Interviewer: The target is small ribosomal subunit protein bS6 from Gardnerella vaginalis: MQKILRNNLICERFANTLLLWKFHSRIVRRRWVMSAHKYELMFIADPELDERGLKKLTEQYLELVTKEGGSVDGTDYWGRRKLAYEIDGKTEGNYVVVNYTAEPALSDELDRVLNLNESVVRTKILRKDAK

The starting nanobody is: QVQLQESGGGLVQAGGSLKLSCTASGLTGSLYWMGWFRQIARKKREFVASILVSNGETNYLDSVKGRFIISRDDAKNTLYLQMNSLKPEDTAVYYCAALLRRSYGGGYDSRRYWGQGTQVTVSS

A model of the two together, with the target as the first chain:
Amino acid sequence: MQKILRNNLICERFANTLLLWKFHSRIVRRRWVMSAHKYELMFIADPELDERGLKKLTEQYLELVTKEGGSVDGTDYWGRRKLAYEIDGKTEGNYVVVNYTAEPALSDELDRVLNLNESVVRTKILRKDAK
Amino acid sequence: QVQLQESGGGLVQAGGSLKLSCTASGLTGSLYWMGWFRQIARKKREFVASILVSNGETNYLDSVKGRFIISRDDAKNTLYLQMNSLKPEDTAVYYCAALLRRSYGGGYDSRRYWGQGTQVTVSS
């Protein structure tokens, strides 16, 4: 595990993770049977990450999904692409698409911790069974 | 354009206090998380404190607990950091950060924004 990223997550865990763990333990057991949804995450990472660094970063967050009661259905690396517009001085990024199954609370947490990582430029999450 | 504007930095003696402010403007979505980070020269930004917009829950770096107090004025979209009992090791550029989310019927789009930073210098 990356110490810098873990340290940032540890700082956030006290307020948010402890509260989510308490709700997660009670609510997820009942709601996991009934309320888990299929999601597609697309995130854009720092263009300076090489392929191994990008995979390591991605796998770290996929581990969070499985440890918190979700499942990863698939991961696609789309490679370096141009951004539609400049973000934080960048005109390109590394695109990753992850399909996963989780409760909404876990999907929200994944999105939050991704966006706190300085190597992550942007995220989009789509619920695949929403109308 | 979304902008985060910090103010309140400066030079202060050890044991003194400062209050930082960060005002968000040009919002294109909902703020759902705000926080303060700090950066000492040539090191990565270090998390200092945060507040979750939905319920007001706070989180602090261990070394600042009991000395720093984060708060937010919802009506003004302004984040504050009251820094008490300042130490020379608190010397850094302090950055405001915010997470904005735009919701769609089928999902959401999220992005992190940074302010320009404000210098805090604590002399011994």

Designer: All structures and binding effects here are computed, and confirming them would take experiments.

Interviewer: Numbering each chain sequentially, the first trial makes R111H and R112H in the binder's CDR3. What happens?

Designer: Binder Arg111 starts with a salt bridge to target Asp88, while binder Arg112 hydrogen-bonds to the target backbone at Asn115, Asn117 and Val120. Predicted binding is far weaker, with no reliable pose. The shorter, mostly neutral histidines probably cannot replace those contacts, though neither mutation can be blamed alone.

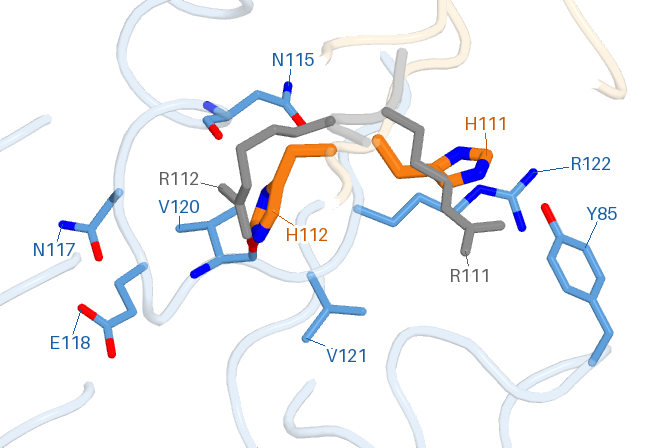
R111H and R112H near target Tyr85, Asn115 and Val120, with old side chains gray, new ones orange and target residues blue. These views use one predicted model apiece and draw its polar contacts as dashes; some don't hold up in repeat predictions, and the text doesn't count them.

Interviewer: What about S110F, next door?

Designer: Binder Ser110 hydrogen-bonds to target Asp111 and pairs backbones with target Thr123. The mutant ranks far worse and cannot be placed with confidence. Phenylalanine lacks the hydroxyl and is probably too bulky where the chains run so close.

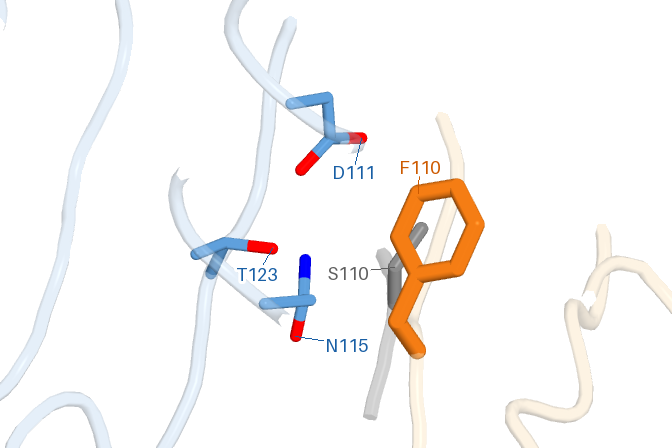
S110F beside target Asp111, Asn115 and Thr123.

Interviewer: And R112N by itself?

Designer: This replaces the binder arginine that bonds to the target backbone and rests against target Asn115. The predicted loss is large, leaving no dependable pose. Asparagine can donate hydrogen bonds, but likely lacks the necessary reach and charge.

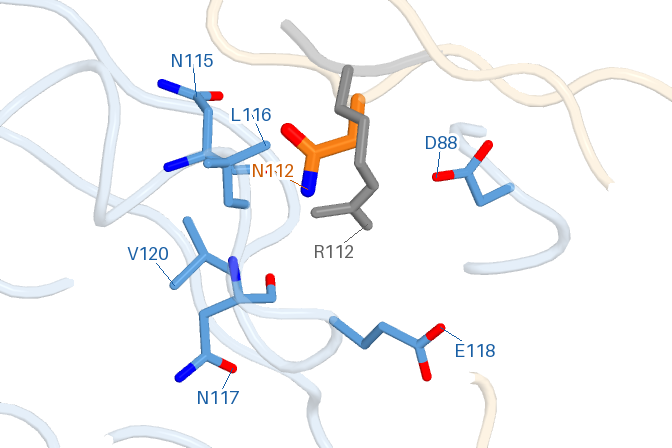
R112N laid onto the reference pose, near target Asn115, Asn117 and Val120.

Interviewer: Next come Y32A in CDR1 and D109E in CDR3.

Designer: Binder Tyr32 grazes target Asp111, Arg112 and Asn115; binder Asp109 forms a salt bridge with target Arg122 and lies against Lys124. The pair ranks better and becomes the reference, the design that subsequent mutations build on.

Ala32 makes no lasting contact, while Glu109 keeps the bridge and packs against both basic residues. The pose shifts: binder Trp33 gains contact with target Asn115, binder Phe37 meets target Leu116, and binder Arg45 adds a backbone hydrogen bond with target Glu118. Binder Leu99 leaves target Arg112 and Leu116, and binder Arg101 loses its bridge to target Asp108. The new seating may explain the gain, but either mutation could be responsible.

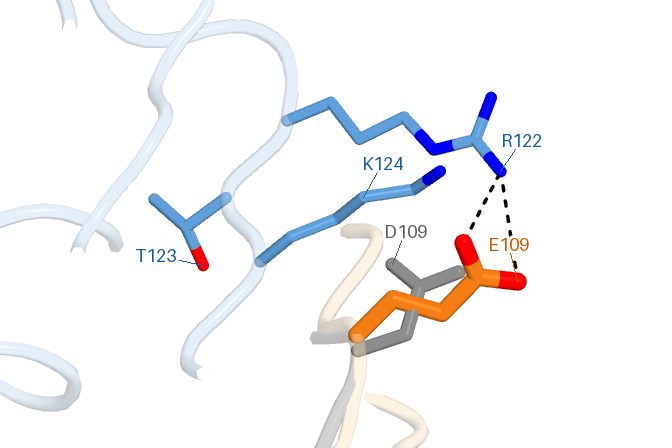
D109E beside target Arg122, Thr123 and Lys124.

Interviewer: What does E57S do in CDR2?

Designer: Binder Glu57 has no consistent target partner, and predicted binding is essentially unchanged. Serine finds no partner either, so the reference keeps glutamate.

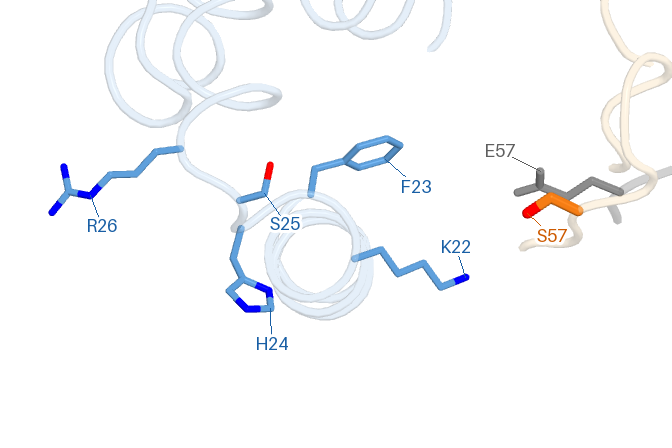
E57S with target residues Lys22 through Arg26.

Interviewer: Back in CDR3, how does R112Q fare?

Designer: In the reference, binder Arg112 bonds to the target backbone at Asn115, Asn117, Glu118 and Val120. The modelled interaction gets much weaker. Glutamine still bonds to Asn115 and Val120 but misses the others, and binder Arg101 regaining target Asp108 does not compensate. A target helix ends here, and the exposed carbonyls at such ends often favor a positive charge, which glutamine lacks.

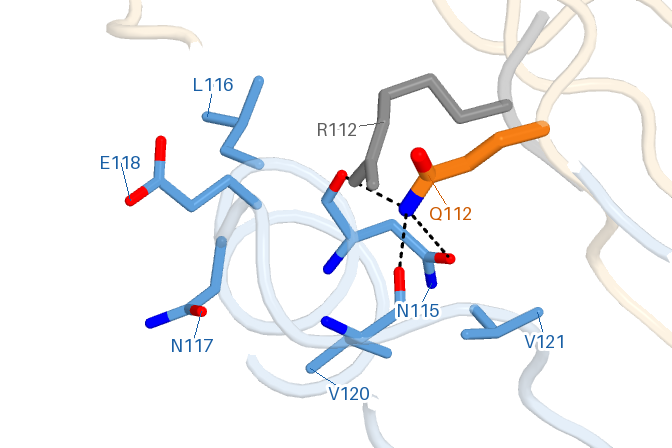
R112Q among target Asn115, Asn117, Glu118 and Val120.

Interviewer: And an aromatic there, R112F?

Designer: The same backbone bonds are at stake. By the model, this variant is far less likely to bind, and no trustworthy pose emerges. Phenylalanine's ring cannot donate those bonds, suggesting that bulk alone is insufficient.

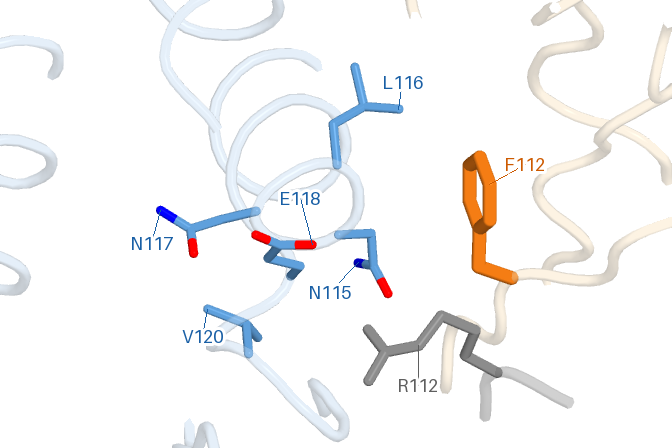
R112F near target Asn115, Leu116 and Val120.

Interviewer: What follows from Y108Q with E109D?

Designer: Binder Tyr108 hydrogen-bonds to target Asp108, lies against Asp111 and Ile125, and pairs backbones with Ile125. Binder Glu109 engages target Arg122 and Lys124. Together the mutations rank far worse.

In a shifted pose, Gln108 only brushes target Lys124, Asp109 has no stable contact, and binder Gly106 loses its backbone pairing with target Arg127, despite new packing elsewhere. Since the starting design accommodates Asp109, losing the ring is the likelier cause, though it is not isolated.

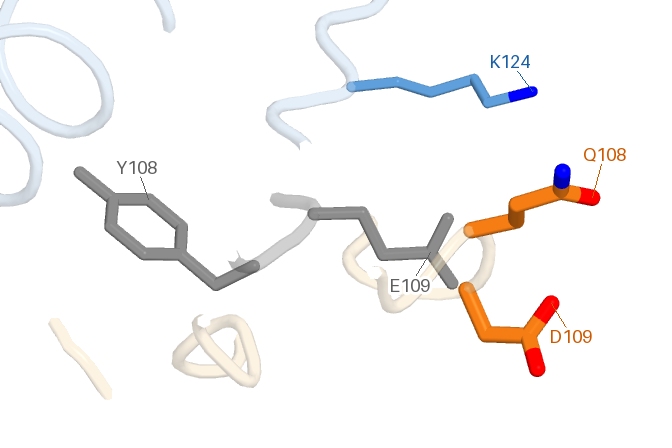
Y108Q and E109D near target Lys124, with the old binder laid onto the new pose.

Interviewer: How about R101K with E109M?

Designer: Binder Arg101 and Glu109 form salt bridges with target Asp111 and Arg122, respectively. The ranking hardly moves, and the reference stays. Lys101 only skims target Asp108 and Asp111, while Met109 retains packing against target Lys124. Both bridges disappear, so they seem dispensable in this combination.

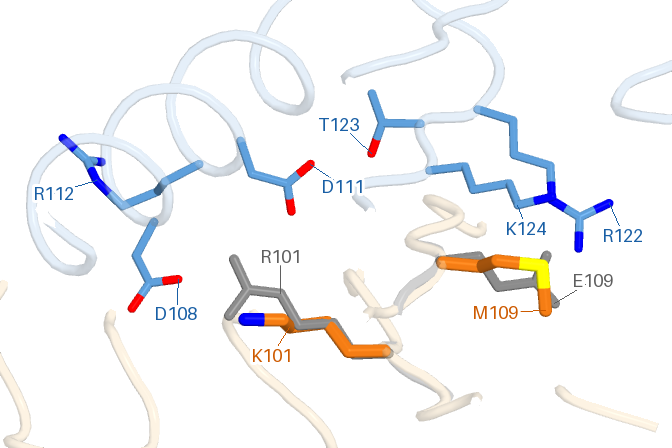
R101K and E109M with target Asp108, Asp111, Arg122 and Lys124.

Interviewer: And G107I with E109Q?

Designer: Binder Gly107 lightly touches target Ile125 and Leu126, while binder Glu109 holds its bridge to target Arg122. Predicted binding is weaker. Ile107 packs against target Lys124 and Leu126, and Gln109 keeps only Lys124. Meanwhile, binder Tyr108 loses its contacts with target Asp108 and Asp111. Added bulk may displace that tyrosine, although the two mutations' effects cannot be separated.

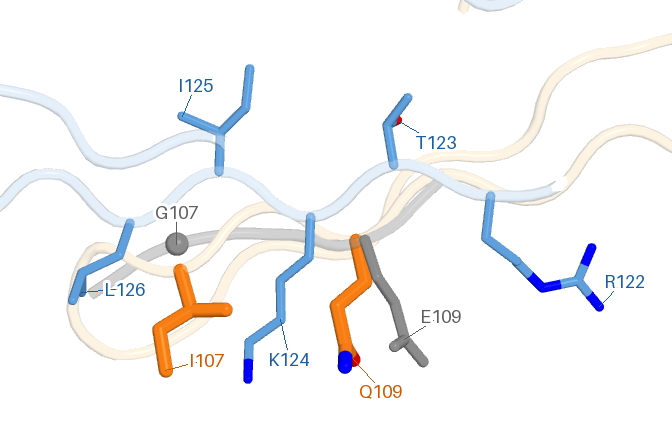
G107I and E109Q along target Arg122 through Leu126.

Interviewer: The next trial combines N59T in CDR2 with R111K.

Designer: Both original residues make glancing contacts, binder Asn59 with target Arg112 and binder Arg111 with target Tyr85, Glu86 and Ile87. The variant ranks about level and is not kept. Thr59 remains peripheral, and Lys111 sits near the similarly charged target Arg122 without evident net cost.

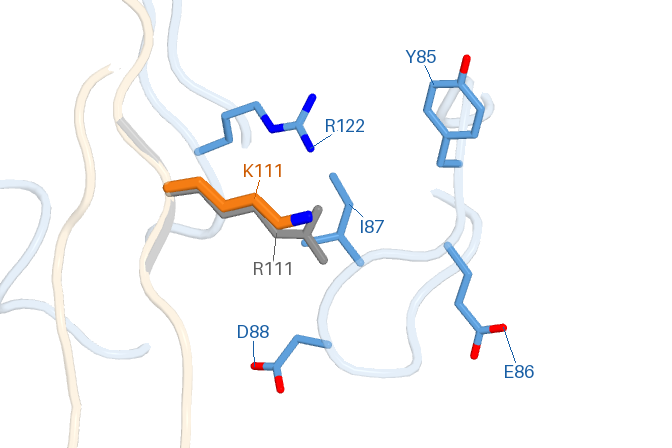
R111K near target Tyr85, Glu86, Ile87 and Arg122.

Interviewer: What if R101K accompanies Y108R?

Designer: Binder Arg101 bridges to target Asp111, and binder Tyr108 contacts target Asp108, Asp111 and Ile125. This is a large predicted loss. Lys101 gives up its bridge, yet Arg108 bridges to both aspartates and keeps the Ile125 contacts. Because R101K is tolerated alongside E109M, the tyrosine's removal looks more suspect. Its ring may provide a fit that extra salt bridges cannot replace.

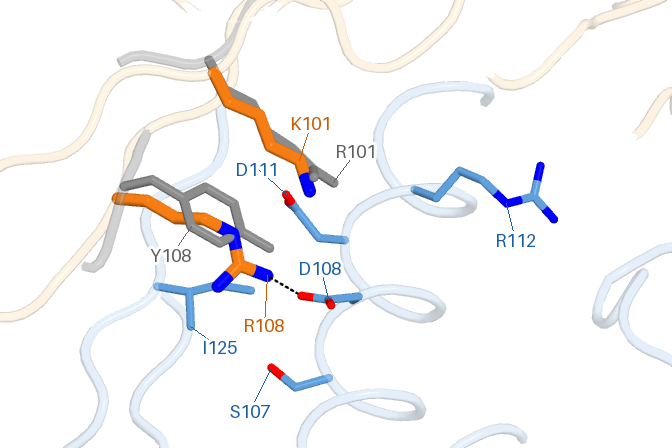
Y108R and R101K beside target Asp108, Asp111 and Ile125.

Interviewer: What does S103Y do in CDR3?

Designer: Binder Ser103 has no persistent contact with the target. The modelled interaction gets stronger, and the mutation joins the reference. Tyr103 makes no persistent contact either, so the contacts do not explain this gain.

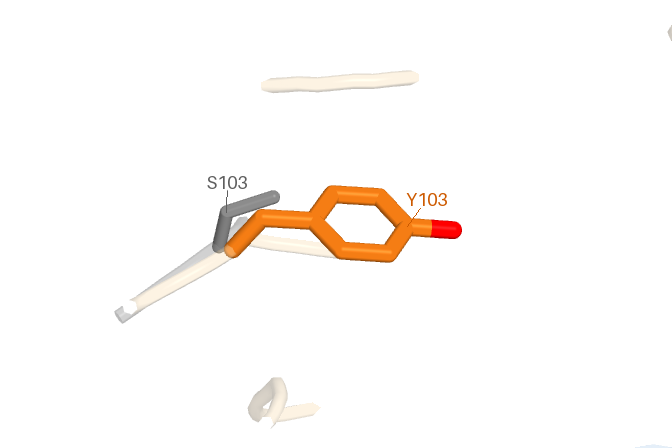
S103Y, with no target residue close enough to draw.

Interviewer: And L100I, in the same loop?

Designer: Binder Leu100 does not steadily engage the target. Predicted binding stays about the same, with isoleucine similarly uninvolved. Leucine remains.

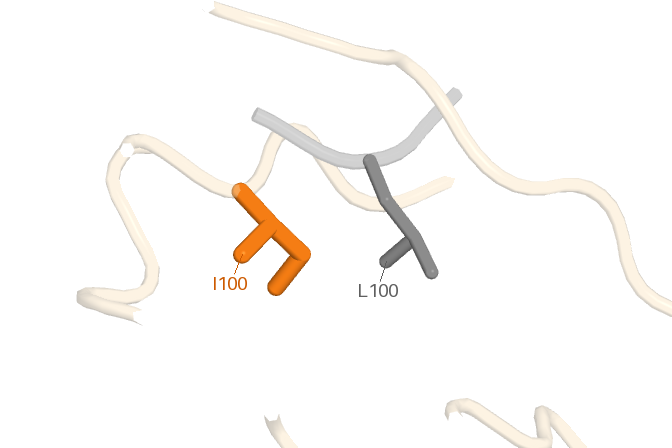
L100I, with no target residue within drawing range.

Interviewer: How do L52F in CDR2 and R112Y fare together?

Designer: Binder Leu52 grazes the target's Arg112, while the binder's own Arg112 holds the target backbone around the helix end. The design ranks far worse and has no convincing pose. Earlier trials point toward the lost arginine, though L52F may contribute.

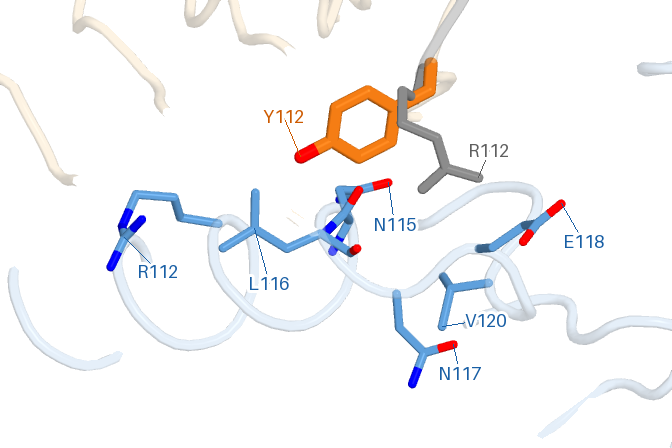
R112Y laid onto the reference pose, near target Asn115, Asn117 and Val120.

Interviewer: What about R102Y in CDR3?

Designer: Binder Arg102 has no regular target contact in the reference. The result is a predicted gain, and it is carried forward. Tyr102 has no regular contact either, but binder Arg111 moves its packing from target Ile87 to Arg122, despite their like charges. Arg102 lies near target Arg122 in the starting design, so reduced repulsion is conceivable, but the contacts offer no clear explanation.

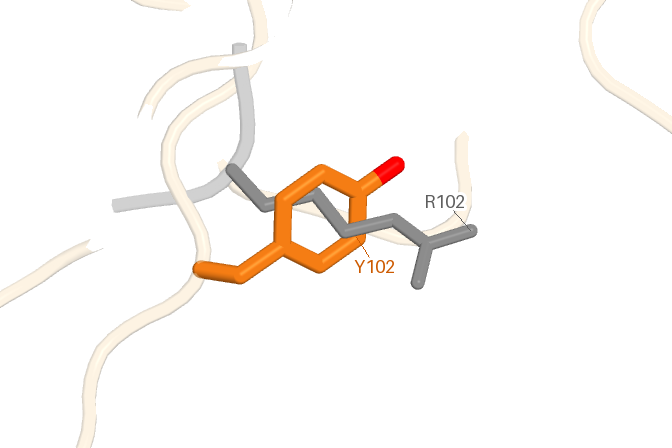
R102Y, with no target residue near enough to show.

Interviewer: And R112K?

Designer: Binder Arg112 now bonds to the target backbone at Asn115, Asn117 and Val120. By the model, the variant is about as likely to bind, so the reference stands. Lysine preserves those bonds and rests against Asn115, although the pose shifts and binder Arg45 loses its bridge to target Glu118. This suggests the site needs a long, positively charged donor, which either residue supplies.

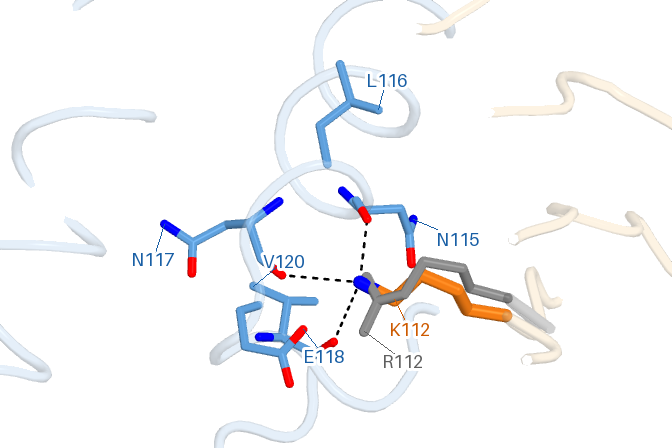
R112K among target Asn115, Asn117, Glu118 and Val120.

Interviewer: Which design ranks best overall?

Designer: The one carrying Y32A, R102Y, S103Y and D109E, which has a confidently modelled interface and far stronger predicted binding than the start: QVQLQESGGGLVQAGGSLKLSCTASGLTGSLAWMGWFRQIARKKREFVASILVSNGETNYLDSVKGRFIISRDDAKNTLYLQMNSLKPEDTAVYYCAALLRYYYGGGYESRRYWGQGTQVTVSS

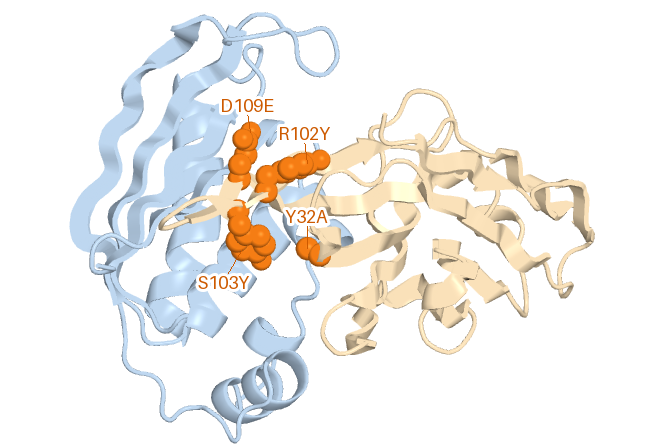
The final complex, with the target pale blue, the binder pale orange and the changed side chains as orange spheres.

Interviewer: What does this target want from a binder?

Designer: The predictions favor a CDR3 that pairs its backbone, at Gly106, Tyr108 and Ser110, with the target strand from Thr123 to Arg127. They favor tyrosine at binder position 108, small, polar serine at 110, and arginine or lysine at 112 to reach the helix end. Binder Trp33, Phe37, Phe47 and Leu99 add packing around target Asn115 and Leu116, though no trial varies them.

Tyrosines at binder positions 102 and 103 help for unclear reasons, and Ala32 with Glu109 helps as a pair, while the salt bridges from 101 and 109 appear negotiable. The predictions argue against neutral or short residues at 112, bulk at 110 and possibly 107, and trading away Tyr108, even for complementary charge.